# Tuning a minibinder against Striga hermonthica KAI2

The target is the probable esterase KAI2 from the parasitic plant Striga hermonthica. The site is a broad surface of helices, loops and a short stretch of strand, mixing hydrophobic side chains with histidines and charged residues.

Target sequence: MGNSEDYYGGMDQETMDHMLAAFEKNPTSFYMDAALLLVGGSPESVAVEEFKRTMVKERPDIVLHRARWMYSYELRPYLDQITIPCHVIQSSKDPMMPVEVAEYIHRSLSGRSVLELIPTEGHLPHLSSPELTNPVLLRHIRQDI

Starting 66-residue binder: MKKIFKKLKNYLFFFLSFISYSQLINLVKKLAKALGEPFDEDDEDEEEELKQVYNSFSFSSFFKNR

Folding the sequences together gives this model.
Amino acid sequence: MGNSEDYYGGMDQETMDHMLAAFEKNPTSFYMDAALLLVGGSPESVAVEEFKRTMVKERPDIVLHRARWMYSYELRPYLDQITIPCHVIQSSKDPMMPVEVAEYIHRSLSGRSVLELIPTEGHLPHLSSPELTNPVLLRHIRQDI
Amino acid sequence: MKKIFKKLKNYLFFFLSFISYSQLINLVKKLAKALGEPFDEDDEDEEEELKQVYNSFSFSSFFKNR
């Protein structure tokens, strides 16, 4: 099954491992340093500040555990074991996840899945572009009985 | 709110590693208002239940629950 040739990857694994190590060492500094990359837009935007303000309150062990699954373990070998319905919804310009990755995930899931790209940048479009994101989420919720 | 919260958990597949509980619950509240669903913003028991669901979420649970 798939290797890096099945889709166009984002950061390489060494870079991801360094990011996760930095997060584990000092979560607050990581959030301050990475907020603009993750959120996109302006460094002084409301969305960047909201990311910083809210993420520092979370338990770092929980956030790290999720990040390790997403970025260190490479979900590719496990995608065909996900049989629950999933909606793959992300920004069209996500610095952490190229569109090719979203397309690969969509075609690799075993359950029913849909793919929709939101025409914006950043990894967190619910913060940076709620006016584009919220209508998409509402449509999916209304259709998903 | 629990219904929308659980749906978003499956929709935000890529967001879950860097989304805070307060971001998620605020989003759920906005969506519930738009859907016309009533909710009590001061329901401490529901918010505590949802916080525990948020804290317990792991990508590995998608595999274990099947």

All structures and binding outcomes here were computed, and none was measured in an assay. A script chose the mutations, always in the binder, and each mutant was compared with the best design so far, the baseline.

## N10E, L12I, S17E, F57S

With N10E, L12I, S17E and F57S, binding was predicted to be better than the start. Binder S17 had rested against target R66 and A67. The longer glutamate also reached M70 and Y71 and hydrogen-bonded to Y71 and H123. Binder I12 found target H87, I89, H140 and I141, where leucine had made no lasting contact. Binder E10 stayed peripheral, and S57 gave up the phenylalanine's hold on target R66. The new contacts plausibly outweighed that loss, and all four mutations entered the baseline.

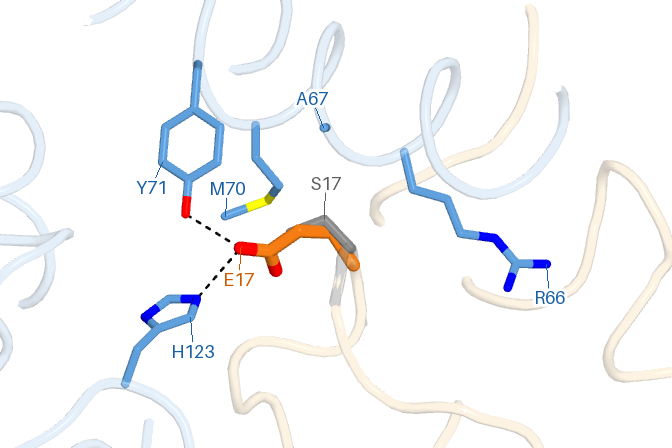
S17E beside target R66, A67, M70, Y71 and H123, with the old side chain gray, the new one orange and target residues blue. The close-ups each come from a single predicted structure, whose polar contacts are dashed; some don't hold up in repeat predictions, and the text doesn't count them.

## F15L, S22E, A34G

The F15L, S22E, A34G variant was judged far worse than the baseline in predicted binding. The binder shifted, and L15 kept none of the phenylalanine's packing on target Q90, M97 and H123. Binder E22 formed salt bridges with target R53 and K57 but sat near the like-charged E50. Binder G34 traded packing on target L138 for a backbone hydrogen bond to R142. The polar gains apparently did not cover the lost packing.

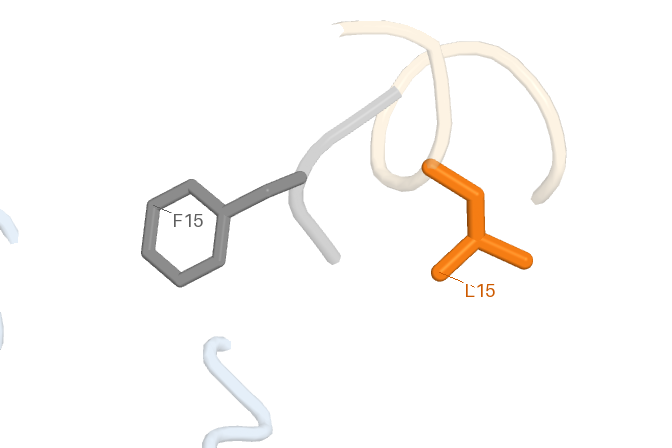
F15L, with the old binder laid onto the new pose and no target residue near enough to draw.

## S20A, A34M, L35F, R66N

The S20A, A34M, L35F, R66N mutant was expected to bind far less avidly. No reliable placement emerged, so only the old contacts offered clues. Alanine removed the hydroxyl that had bonded to target T54, and binder positions 34 and 35 put more bulk where they had met target L138. Binder R66 had lain against target W69.

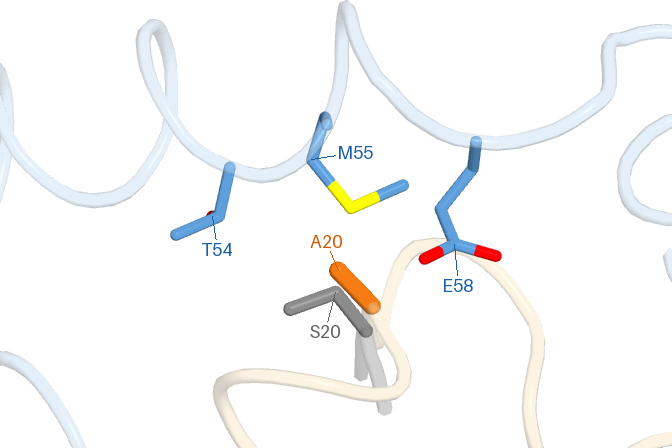
S20A with target T54, M55 and E58.

## E17S, F63L, R66N

With E17S, F63L and R66N, binding was likely to be much poorer. In a shifted pose, binder S17 made only a backbone hydrogen bond to target H123, losing the glutamate's packing. Binder position 63 moved from target R66, W69 and M70 to Y78 and I82, while binder N66 left W69 and just brushed I84. The shorter side chain at 17 may have contributed.

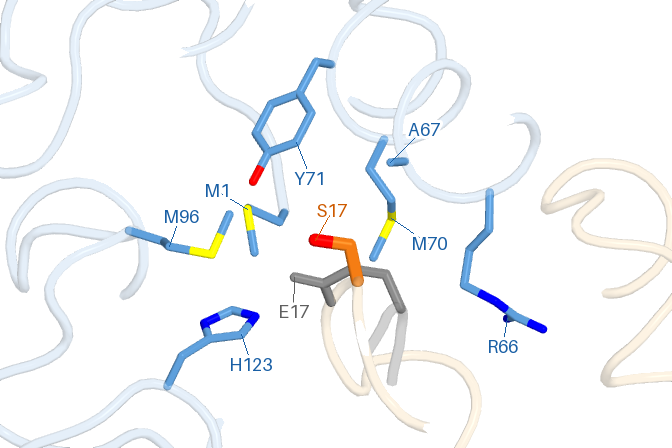
E17S with target residues including R66, M70, Y71 and H123.

## E10N, E17S, E49D, R66H

Against the baseline, predicted binding of the E10N, E17S, E49D, R66H variant was judged far worse. Binder S17 kept target R66 and A67 but lost M70, Y71 and both hydrogen bonds. Binder H66 let go of target W69. Position 10 remained marginal and 49 stayed off the interface, making 17 and 66 the likelier causes.

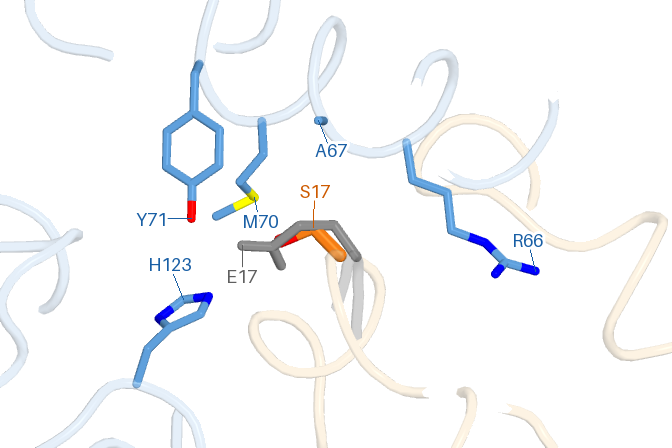
E17S with target R66, A67, M70, Y71 and H123.

## F14V, E17S, F62Y, F63L

The F14V, E17S, F62Y, F63L mutant was modelled as binding much less avidly. The pose moved, and binder Y62 lost the phenylalanine's seat on target I82, C86 and L109. Binder L63 held only target I82, and V14 lost an already faint contact with I89. Binder S17 still hydrogen-bonded to target H123, so that bond was evidently not enough.

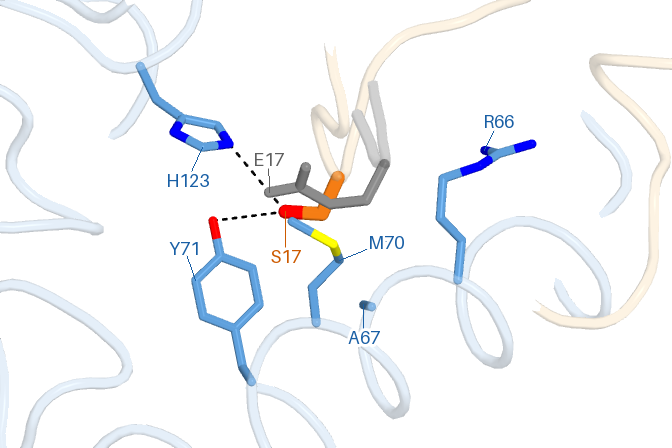
E17S near target R66, A67, M70, Y71 and H123.

## F15M, A34P, F62M, K64G

With F15M, A34P, F62M and K64G, binding was expected to be far poorer. Binder M15 only grazed target I89 instead of packing on Q90, M97 and H123. Binder M62 and G64 made no sustained contact. Binder P34 kept target L138 and added a backbone bond to R142, though proline can strain a helix. Swapping two well-seated rings for flexible chains was a plausible cost.

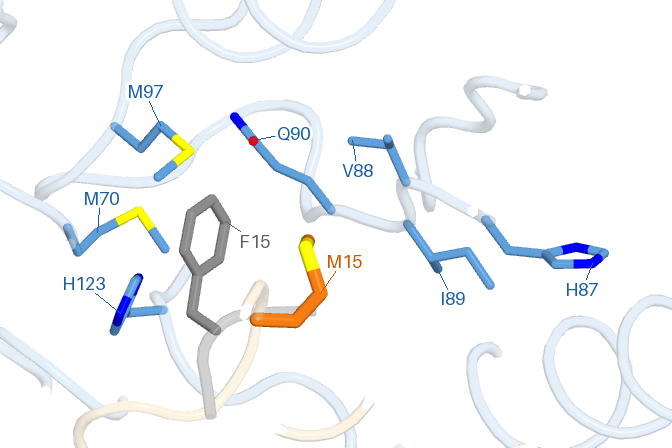
F15M with target residues including I89, Q90, M97 and H123.

## E17H, F18M, L27E, F62M

The E17H, F18M, L27E, F62M variant came out far worse in the prediction, with no dependable pose. Binder F18 had packed on target F30, Y31, L38 and V63, and L27 on target L137. A charge facing that leucine could have been costly, as could replacing the rings at binder 18 and 62 or the hydrogen-bonding E17.

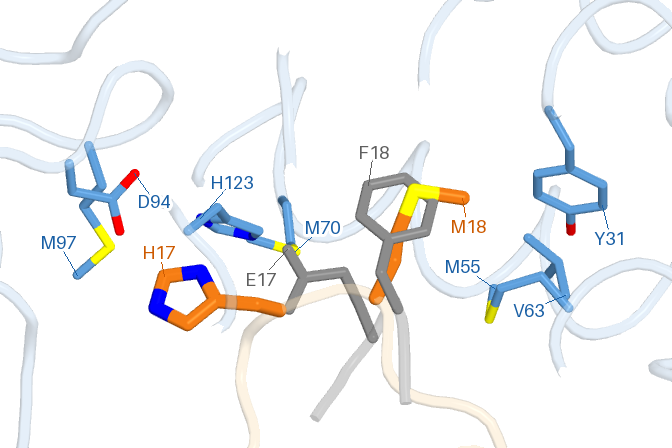
F18M and E17H with target residues including Y31, V63, M70 and H123.

## Y11G, L31M, F59D, F63M

The Y11G, L31M, F59D, F63M mutant was predicted to bind far less avidly. Binder M31 actually widened its contacts, adding target N134 and I141 to L137 and L138. However, binder G11 lost packing on target I84 and P85, keeping just the backbone bond to H87. Binder D59 left target R66 and hardly reached W69, and M63 met only I82. Removing three aromatics probably outweighed the gain.

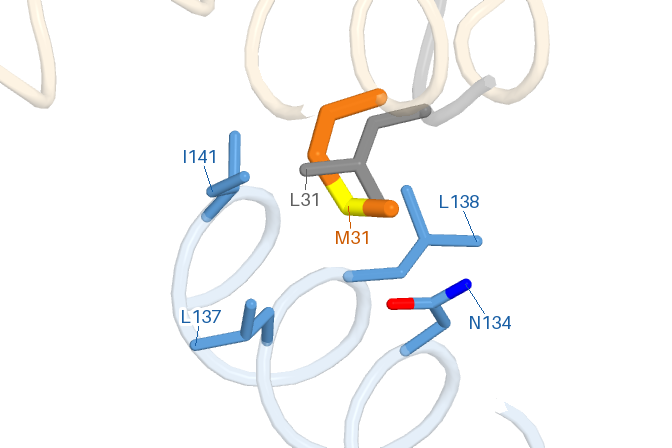
L31M with target N134, L137, L138 and I141.

## Y11L, E17F, F18S, F59E

With Y11L, E17F, F18S and F59E, binding was likely to be much weaker. The binder shifted, taking position 11 from target I84 and P85 to H87 and I141. Binder F17 packed on target W69 and M70 without the glutamate's hydrogen bonds. Binder S18 exchanged its hydrophobic cluster for a bond to target H123, and E59 scarcely met W69. Polar residues seemed poor substitutes at 18 and 59.

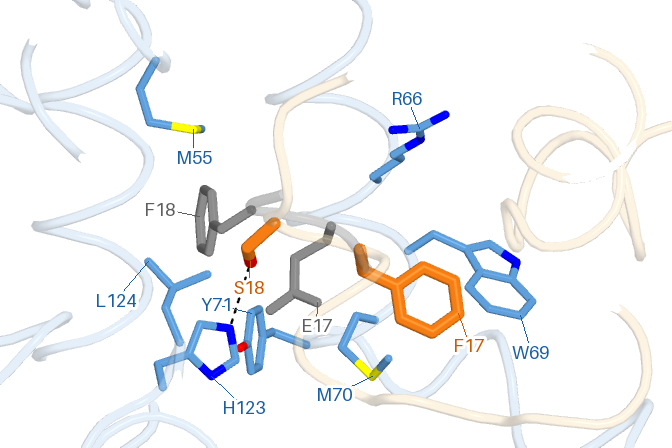
F18S and E17F with target residues including W69, M70, Y71 and H123.

## Q23Y, L31S, N55Y, R66W

Computed binding of the Q23Y, L31S, N55Y, R66W variant was judged far worse, and its position on the target was uncertain. Binder Q23 had hydrogen-bonded to target T54 and H126, an arrangement tyrosine might not reproduce. Serine removed hydrophobic bulk from against target L137 and L138. Binder positions 55 and 66, previously on target I62 and W69, took on large rings with unknown effect.

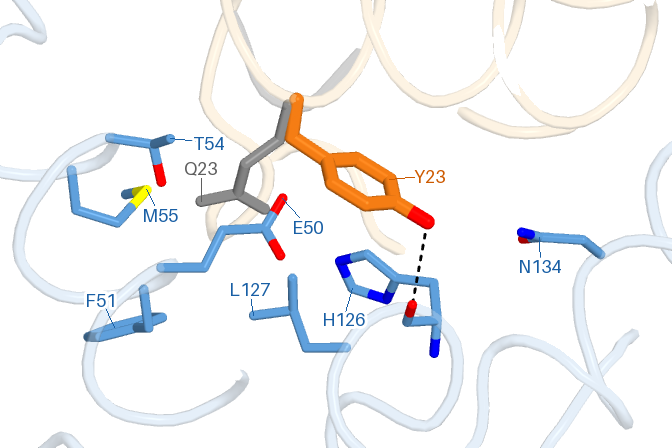
Q23Y with target residues including T54, H126 and L127.

## Y11H, F14I, N55K

The Y11H, F14I, N55K mutant was expected to bind more avidly than the baseline. The pose shifted, and binder I14 packed on target C86, V88 and M97 with a backbone hydrogen bond to H87, whereas phenylalanine had only skimmed I89. Binder H11 kept target P85 and both packed on and hydrogen-bonded to H87. Binder K55 left target I62 and made only light contact with R66.

A closer fit along the target's strand was the likely benefit, and all three mutations were carried forward. In this new baseline, binder F15 lay against target H126 and L137, and F18 against M70, Y71 and H123.

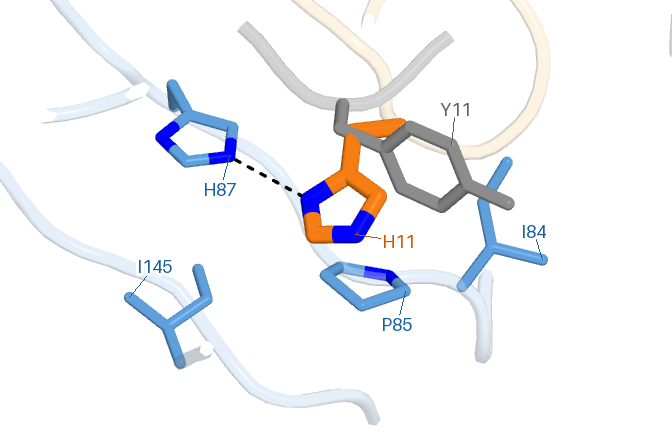
Y11H with target I84, P85, H87 and I145.

## F13K, F18N, Q23A, K55E

With F13K, F18N, Q23A and K55E, binding was predicted to be far poorer, and no trustworthy pose was found. Binder F13 had covered target H87, I89 and H140. Making both it and F18 polar probably undermined packing, while alanine removed the amide that bonded to target T54 and H126. Binder 55 had been only marginally involved.

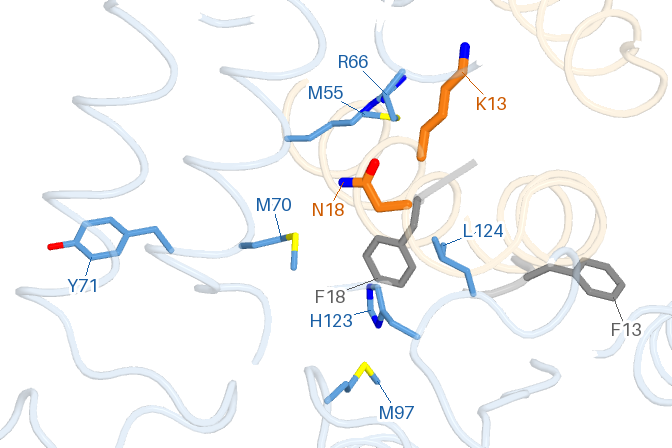
F18N and F13K with target residues including M70, Y71 and H123.

## F15L, S60A, F62Y, F63L

The F15L, S60A, F62Y, F63L variant was judged better than the baseline in predicted binding. Binder Y62 kept target I84, added I82 and hydrogen-bonded to both the side chain and backbone of T83, a good use for tyrosine's hydroxyl. Binder L15 added target P125 to H126 and L137. Binder L63 preserved packing on target W69, Y78 and I82, and A60 stayed on H65 and W69 despite losing a hydrogen bond.

All four were kept. F15L, F62Y and F63L had each appeared in losing mutants, so their value seemingly depended on the pose and the accompanying mutations.

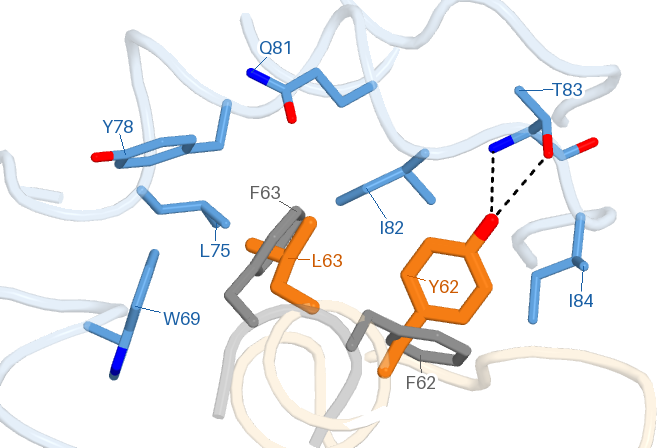
F63L and F62Y with target residues including W69, Y78, I82, T83 and I84.

## F18E, S20E, F59W

The F18E, S20E, F59W mutant was expected to bind far less avidly, and the binder could not be placed with confidence. Glutamate at 18 put charge where a ring had met target M70 and Y71, and at 20 it risked repulsion from target E58. Tryptophan may have overfilled the space binder F59 occupied among target M70, L75, I82 and C86.

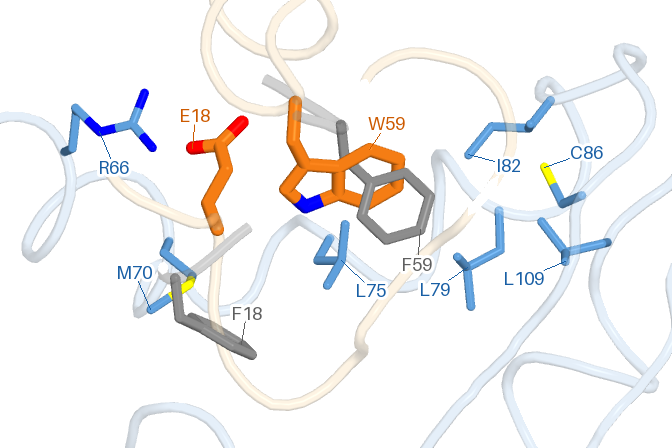
F59W and F18E with target residues including M70, L75, I82 and C86.

## K7Q, F13Q, E17K, N26Q

With K7Q, F13Q, E17K and N26Q, binding was likely to be far poorer, again without a settled pose. Binder K7 had hydrogen-bonded to the backbone of target H140, I141 and Q143, and F13 had packed on H87, I89, L137 and H140. Glutamine plausibly filled neither role well. E17K reversed a charge beside target M70, while binder 26 had only grazed target E50.

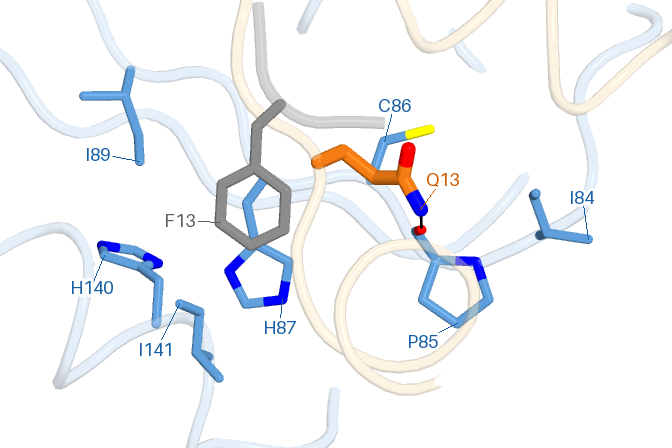
F13Q with target residues including H87, I89, H140 and I141.

## The resulting design

The best design combined N10E, Y11H, L12I, F14I, F15L, S17E, N55K, F57S, S60A, F62Y and F63L. It was predicted to bind far better than the start, with a confidently modelled interface.

Final sequence: MKKIFKKLKEHIFILLEFISYSQLINLVKKLAKALGEPFDEDDEDEEEELKQVYKSSSFASYLKNR

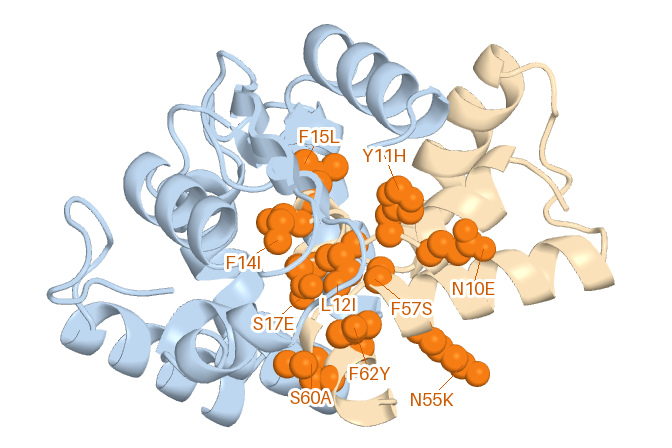
The final complex, target pale blue and binder pale orange, with side chains that differ from the start as orange spheres.

## What this target wants

No mutation was tested alone, so these preferences are inferences. The predictions favored histidine at binder 11 and isoleucines at 12 and 14, along target I84 to V88, with backbone hydrogen bonds to P85 and H87. They favored phenylalanine at binder 13 against target I89 and H140, and at 18 and 59 around target M70. In the final pose, leucine suited binder 15 and 63, and leucines at 27, 31 and 35 covered target L137 and L138.

The favored polar contacts came from binder K7 to the target backbone near H140, binder Q23 to target T54 and H126, and binder Y62 to target T83. Every mutant that replaced binder E17 or R66 fared much worse, so both were best retained.

The predictions argued against polar or charged replacements at binder 13, 18, 27, 31 and 59, and against extra bulk at 23 or 59. They also favored rechecking rejected mutations once the pose had moved.